Interviewer: The target is a sigma-70 family RNA polymerase sigma factor from Myxococcota.

Target sequence: MLPSVVTEAENPERAQVERAQSGDREALGALLRQYGPGLYRSVLLPRLGSEAAAKDALSETYAKVVAKVHTFTWQDRGFYPWLRMVALRVALDHLRARKRLLVWSDEDVTREVERTETQTPLEQALSDHRDREAVKKRVEVALTKINPRYERAIRLRVLEEQPREAVAETLGVTPSTFDVLLHRAIQALKKQLEVRDG

Starting minibinder: MKKSSSKISSDELEFLLLDAYLRYILLGDDFEASIERIIKILSKKGQKEKAEKIKKLLEKYKSGEISILEFIEKAIKEA

Co-folded model of the target and the binder:
Amino acid sequence: MLPSVVTEAENPERAQVERAQSGDREALGALLRQYGPGLYRSVLLPRLGSEAAAKDALSETYAKVVAKVHTFTWQDRGFYPWLRMVALRVALDHLRARKRLLVWSDEDVTREVERTETQTPLEQALSDHRDREAVKKRVEVALTKINPRYERAIRLRVLEEQPREAVAETLGVTPSTFDVLLHRAIQALKKQLEVRDG
Amino acid sequence: MKKSSSKISSDELEFLLLDAYLRYILLGDDFEASIERIIKILSKKGQKEKAEKIKKLLEKYKSGEISILEFIEKAIKEA
Repeated sequence: MLPSVVTEAENPERAQVERAQSGDREALGALLRQYGPGLYRSVLLPRLGSEAAAKDALSETYAKVVAKVHTFTWQDRGFYPWLRMVALRVALDHLRARKRLLVWSDEDVTREVERTETQTPLEQALSDHRDREAVKKRVEVALTKINPRYERAIRLRVLEEQPREAVAETLGVTPSTFDVLLHRAIQALKKQLEVRDG
Repeated sequence: MKKSSSKISSDELEFLLLDAYLRYILLGDDFEASIERIIKILSKKGQKEKAEKIKKLLEKYKSGEISILEFIEKAIKEA
């Protein structure tokens, strides 16, 4: 269906979306069932890192779509880019709730969404996901192969985005000592990623 | 009385680059946006030569000339 262009004939998806906007809950449900697996695989799971978190975010995405679908304005690129925007904001809000050191502003989230809407979204998103998933597995394996204290430092500071001082406290070191520990952790991970399988 | 900005050390730059990489690979963050923020920081701290080198590497990555791993390796080497 996407990115197939049906502009010369009546667009069934547009009609379905317009029915959903008019309160047809079956039409909205069908749209969510159609697109939900893709949102899960390409937006939520890669960002949130666990099936439990991604499933929770998908449910939240569905709830927000129900609340907001009436604000959608049809564009030639279809309904999916808007759905993706809603899912991305949910994912980024979950990551922000982990007390990220680097704060995503509303402007940053909007800019991220606008950038992805200008591409051929489904084909590009599926290709990007596949490439990233292969590298992700390699990085996850590398994390398990370095000193466990280094792995923990990276996971807390980078992946969970906890502030430097909070991670230092959790690890039982001063912030200055944590800076040295984190540097060593990053060097260990870098060296591990340079090692070939064999 | 002290000058308010100091240069980013090689160690700090390496961390920022690997942080951007790990956030993209493991969390799906916008890698290009993260690198652009690093370039801006380098420029604000007067490290314009390093900023330009990383910007050129980013353009090669965006064009497909180099992979993300090649980008990271070369960008860290420029640090």

Designer: All structures and binding changes here are computed predictions, not measurements.

Interviewer: Leu26, in the binder's first helix, rests against the target's Lys136, Val139, Glu140 and Leu159. What does Leu26Glu do?

Designer: Predicted affinity is far lower, and no reliable binding pose emerges. A carboxylate is probably costly to bury against Val139 and Leu159, and Glu140 may repel it despite the nearby lysine.

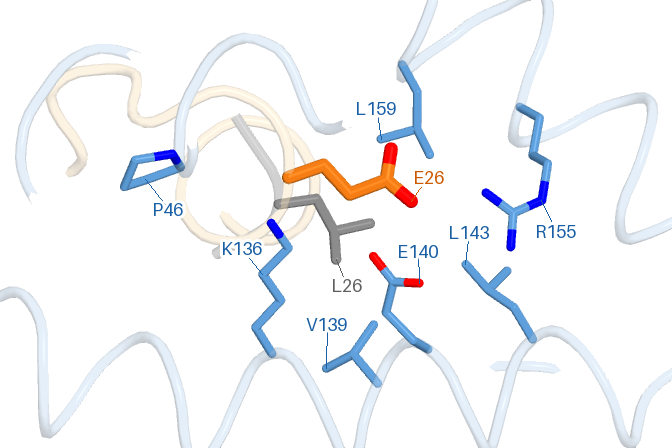
Leu26Glu overlaid on the earlier pose near target Lys136, Val139, Glu140 and Leu159, with the old side chain gray, the new one orange and target residues blue. Here and below, any dashes link polar atoms that lie close in one sampled model; the text follows the consensus of the predictions, so the two can differ.

Interviewer: Its neighbor Leu27 also touches target Leu159. How about Leu27Phe?

Designer: That ranks much worse, with the binder's placement uncertain. The rigid ring may fit poorly in this arrangement, but there are no dependable contacts to confirm that.

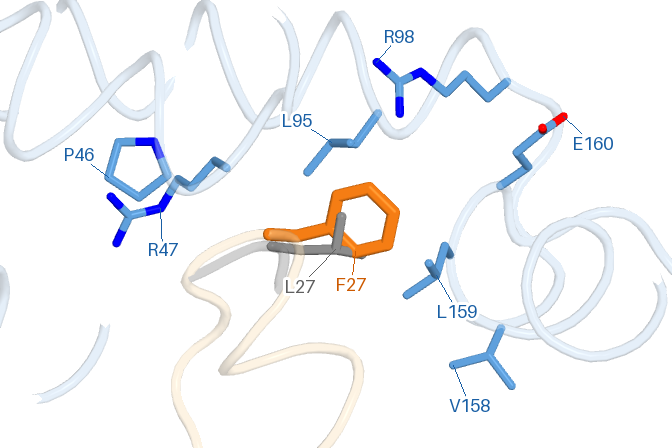
Leu27Phe overlaid on the earlier pose, with target Pro46, Arg47, Val158 and Leu159.

Interviewer: Binder Tyr21 lies against target Val139. What happens with Tyr21Leu?

Designer: The modelled interaction gets weaker, and the pose becomes doubtful. Leucine is hydrophobic too, so the ring's reach or flat face may be what matters.

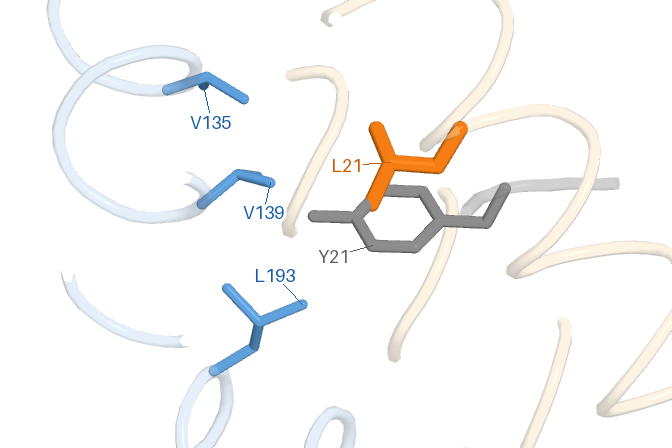
Tyr21Leu with target Val135, Val139 and Leu193.

Interviewer: Ile25 of the binder nestles against Val135, Lys136 and Val139 on a target helix. And Ile25Leu?

Designer: It is computed to be strongly unfavorable, leaving no well-defined complex. The two residues are isomers, so I suspect shape: isoleucine branches at the beta carbon, next to the backbone, and leucine one carbon farther out.

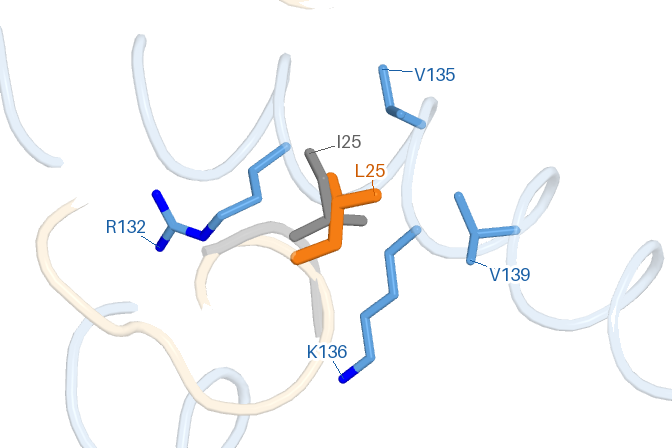
Ile25Leu overlaid on the earlier pose, with target Arg132, Val135, Lys136 and Val139.

Interviewer: Take Tyr21Lys/Arg23Leu/Asp29Ile. Besides Tyr21 on Val139, binder Arg23 hydrogen-bonds to the backbone of target Val158 and forms a salt bridge with Glu161, while loop residue Asp29 sits near that same negative charge.

Designer: This variant ranks far worse and has no trustworthy pose. Any relief from removing Asp29's repulsion may be outweighed by losing the ring and the arginine's polar bonds, though no single substitution can be blamed.

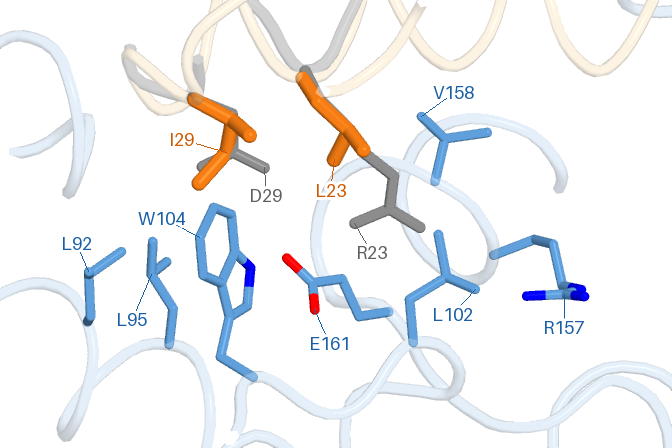
Arg23Leu and Asp29Ile overlaid on the earlier pose, with target Arg157, Val158 and Glu161.

Interviewer: Glu73, in the binder's fourth helix, has no consistent contact with the target. What comes of Glu73Leu?

Designer: Predicted affinity is higher, and this becomes the current lead. Leu73 packs against target Glu194 and the binder shifts, bringing its Asp19 against Val158 and its Asp29 into a salt bridge with Arg84. Leucine can probably lie along Glu194's carbon chain, where another glutamate would be repelled.

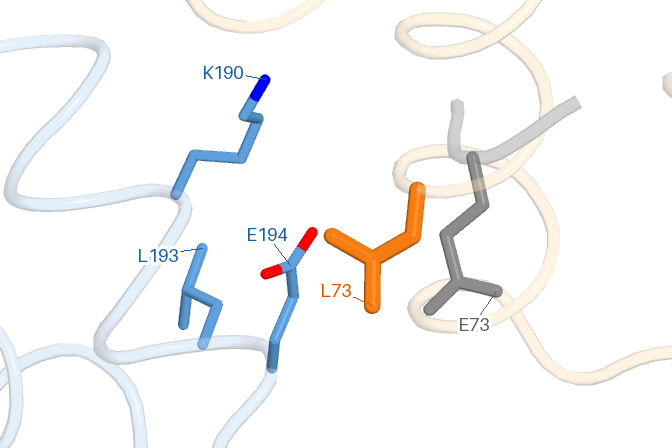
Glu73Leu with target Lys190, Leu193 and Glu194.

Interviewer: In the same helix, Leu69 just grazes target Arg138 and Leu193. What about Leu69Phe?

Designer: The modelled interaction gets much weaker, with no convincing pose. Such light contacts don't explain the loss, although the ring might disturb the binder's own packing.

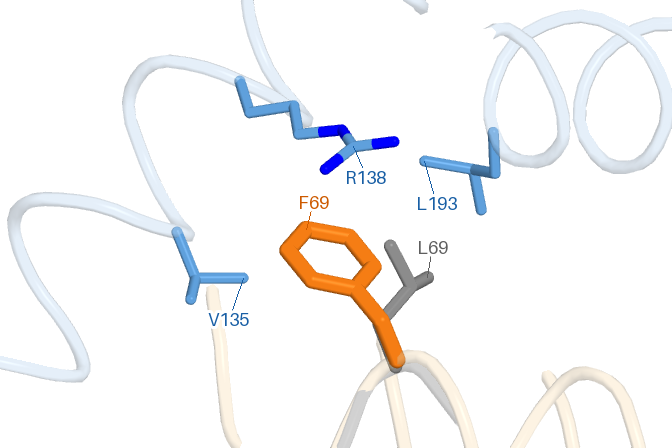
Leu69Phe overlaid on the earlier pose, with target Val135, Arg138 and Leu193.

Interviewer: In the current lead, Ile25 keeps its packing and also makes a backbone hydrogen bond to target Arg132. How does Ile25Leu fare here?

Designer: Again it ranks far worse, and the pose is unreliable. The same result in both backgrounds supports a preference for a particular shape.

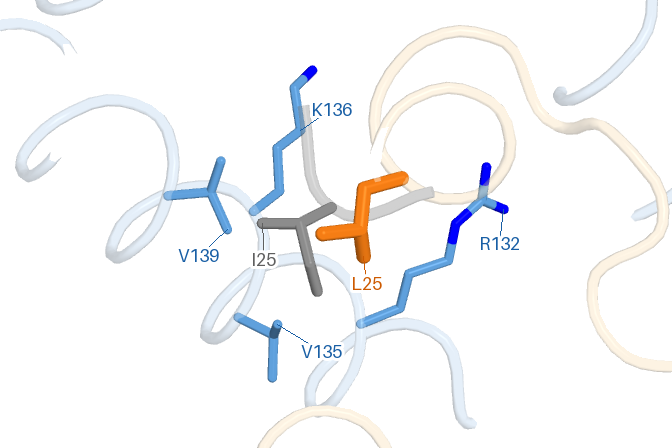
Ile25Leu with target Arg132, Val135, Lys136 and Val139.

Interviewer: Consider Leu18Phe/Ile25Leu/Gly28Tyr. Binder Leu18 rests on target Ile186, Ile25 sits as before, and Gly28, in the loop, brushes Arg132.

Designer: The combination is computed to be very unfavorable, and the binder finds no settled position. Ile25Leu alone could account for that, so we learn little about either aromatic substitution.

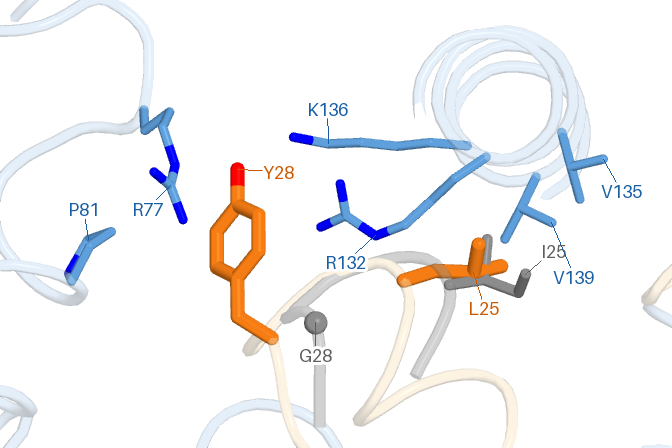
Ile25Leu and Gly28Tyr with target Pro81, Arg132, Val135, Lys136 and Val139.

Interviewer: Leu22, in the first helix, contacts target Val158 and Leu189. What does Leu22Ile give?

Designer: Lower predicted affinity. Ile22 keeps both partners and adds Leu159, while binder Ile25 gains packing on Arg132, so the contacts don't explain the drop. Perhaps leucine fits more comfortably here, as it generally does in helices.

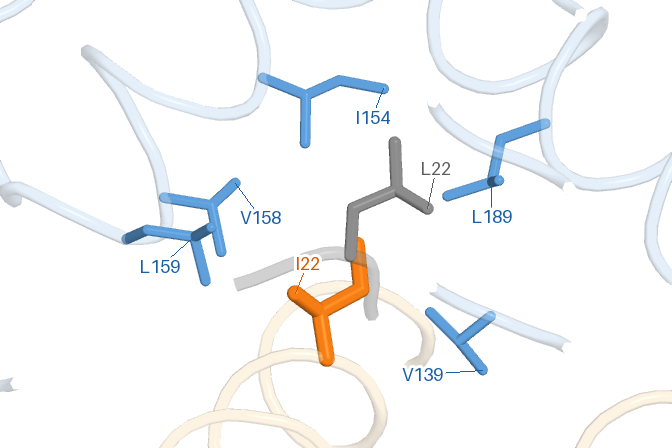
Leu22Ile with target Val158, Leu159 and Leu189.

Interviewer: Binder Asp19 now presses against target Val158. And Asp19Ser?

Designer: The modelled interaction gets stronger, making this the current lead. Ser19 hardly reaches Val158, so the likely benefit is that a charge no longer has to shed water against a hydrophobic side chain.

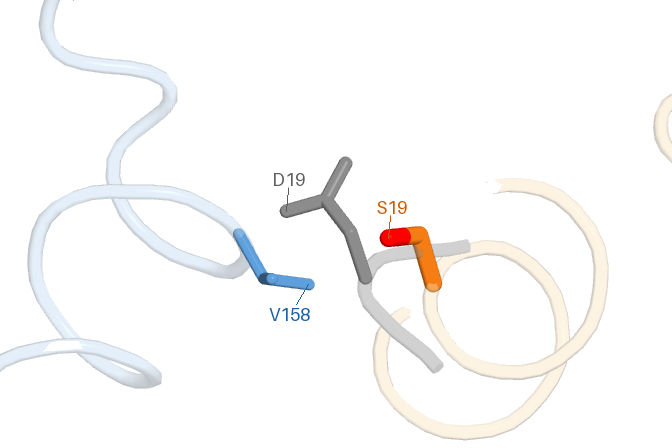
Asp19Ser with target Val158.

Interviewer: Back to binder Leu27, still on target Leu159. What happens with Leu27Tyr?

Designer: It ranks worse. Tyr27 retains Leu159, reaches Pro81 and Arg84, and makes a backbone hydrogen bond to Arg84, but binder Glu14 loses its packing on Ile186. Accommodating the ring may compromise the fit farther along the helix.

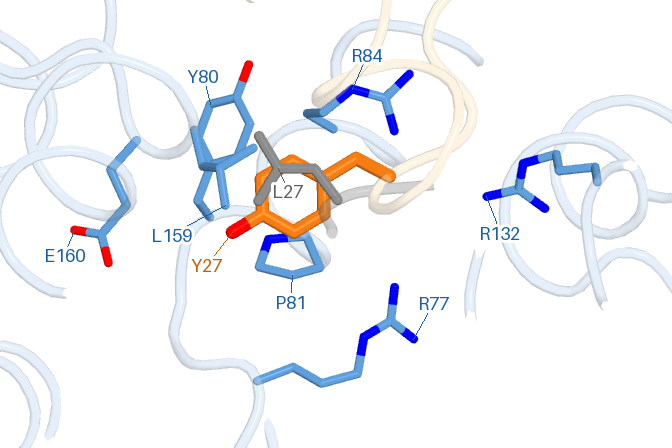
Leu27Tyr with target Tyr80, Pro81, Arg84 and Leu159.

Interviewer: What about Ile25Val, where the binder meets target Arg132, Val135, Lys136 and Val139?

Designer: Predicted affinity is essentially unchanged, so the current lead keeps isoleucine. Val25 preserves the packing and the backbone hydrogen bond, and binder Tyr21 picks up Val135. Valine shares isoleucine's beta branch, which seems to matter more than the extra carbon.

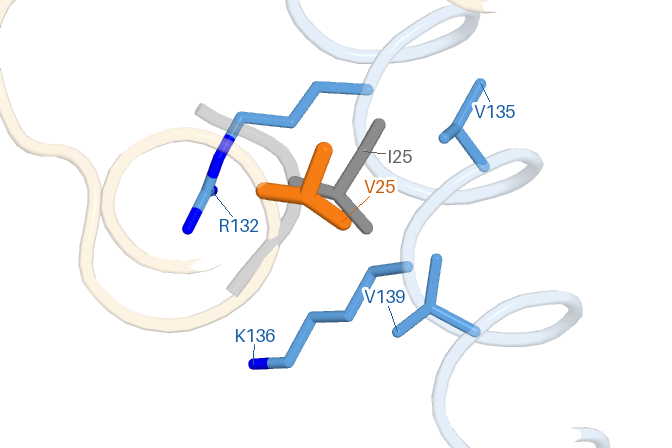
Ile25Val with target Arg132, Val135, Lys136 and Val139.

Interviewer: Binder Glu14 touches target Ile186, hydrogen-bonds to Gln187 and pairs with the charge of Lys190. How does Glu14Gln compare?

Designer: It ranks about level and isn't carried forward. Gln14 keeps only the bond to Gln187, while the pose shifts and binder Asp11 gains a hydrogen bond to His183. Either the salt bridge contributes little or the new bond compensates.

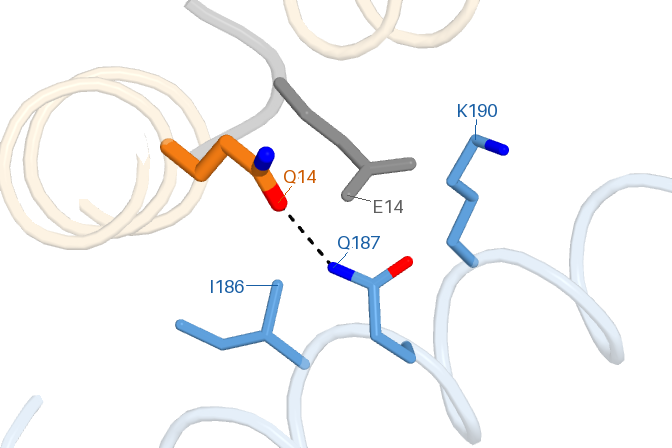
Glu14Gln with target Ile186, Gln187 and Lys190.

Interviewer: Now Lys3Glu/Leu27Tyr/Ile76Phe. Lys3, near the binder's N-terminus, has no regular target partner, Leu27 lies on Leu159, and Ile76, in the fourth helix, skims Lys190.

Designer: Together they are computed to be favorable, and all three enter the current lead. Glu3 still has no steady contact, Tyr27 packs against target Tyr80, Pro81, Arg84 and Leu159, and Phe76 lies on Lys190. The pose shifts: binder Leu18 gains Leu189 and Leu22 gains Leu159, while Glu14 leaves Ile186. Since Leu27Tyr alone ranks worse, its companions apparently matter. Phe76 may support a pose that suits the tyrosine, but its effect isn't separated from that of Glu3.

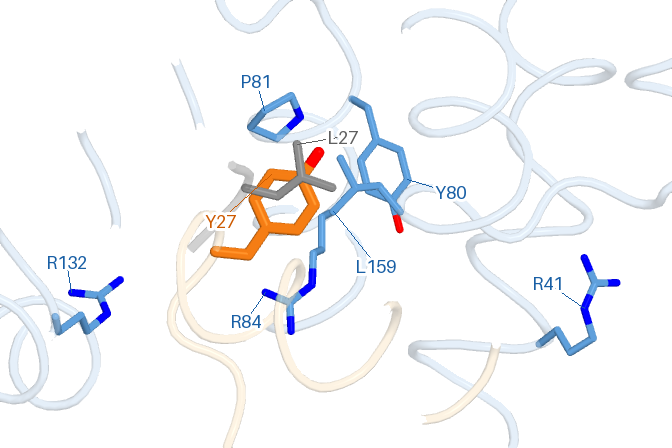
Leu27Tyr with target Tyr80, Pro81, Arg84 and Leu159.

Interviewer: Ile25 still packs on target Val135, Lys136 and Val139 and bonds to Arg132. What does Ile25Met do?

Designer: The modelled interaction weakens. Met25 keeps the backbone bond and packs on Arg132 and Val135, but leaves Lys136 and Val139. Binder Leu22 also loses Leu159, Leu26 loses Val139, and Tyr27 loses Tyr80. New contacts, a salt bridge from Asp29 to target Arg47 and packing of Arg37 on Pro46, evidently don't compensate. An unbranched chain probably seats this helix less well.

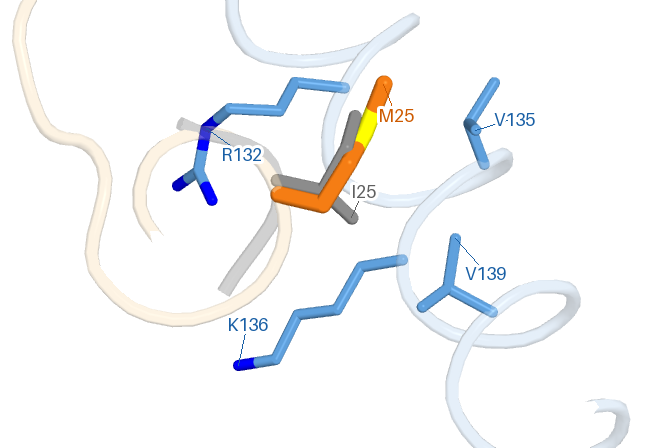
Ile25Met with target Arg132, Val135, Lys136 and Val139.

Interviewer: Binder Phe76 lies against target Lys190. What is the result of Phe76Glu?

Designer: Predicted affinity is much lower. Glu76 still packs on Lys190 and adds a salt bridge to it, but the binder moves. Although Glu14 regains Ile186, Leu18 loses Leu189 and Tyr27 loses Tyr80 and Pro81. The ring seems to sustain packing across the interface in a way that a charge pair cannot.

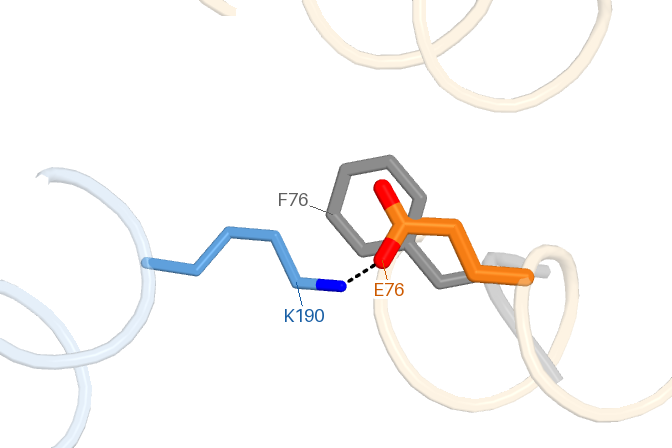
Phe76Glu beside target Lys190, with the old binder overlaid on the new pose.

Interviewer: Which design comes out best overall?

Designer: The one carrying Lys3Glu/Asp19Ser/Leu27Tyr/Glu73Leu/Ile76Phe. It ranks far better than the start, and its interface is predicted with confidence.

Final sequence: MKESSSKISSDELEFLLLSAYLRYILYGDDFEASIERIIKILSKKGQKEKAEKIKKLLEKYKSGEISILEFILKAFKEA

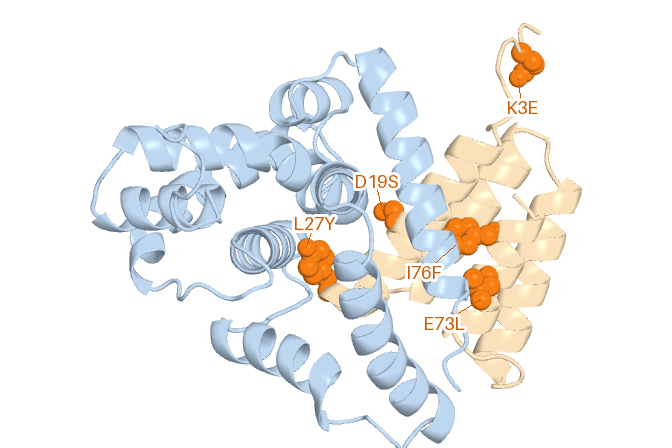
The final complex, with the target pale blue, the binder pale orange and side chains that differ from the start as orange spheres.

Interviewer: So what does this target want from a binder?

Designer: The predictions favor a helix with a closely fitted hydrophobic face. Binder Phe15, Leu18, Leu22 and Leu26 cover a patch that includes target Val139, Val158, Leu159, Leu182, Ile186 and Leu189. Position 21 prefers tyrosine to leucine against Val139, position 22 prefers leucine to isoleucine, and position 25 wants beta-branched isoleucine or valine against Val135, Lys136 and Val139.

They also favor support from the fourth helix, with Leu73 on target Glu194 and Phe76 on Lys190. Tyr27 reaches Tyr80, Pro81 and Arg84, but is favored only in combination. Small, neutral serine suits position 19 beside Val158, and either glutamate or glutamine at 14 can bond to Gln187. Binder Arg23 bonds to the backbone of Leu159 and Asp29 pairs with Arg84, though neither is varied alone.

The predictions argue against acidic side chains at binder positions 19, 26, 73 and 76, leucine or methionine at 25, and phenylalanine at 69 or as a lone change at 27. Extra contacts, even a salt bridge, do not ensure higher predicted affinity, so judge each substitution by how the whole binder sits.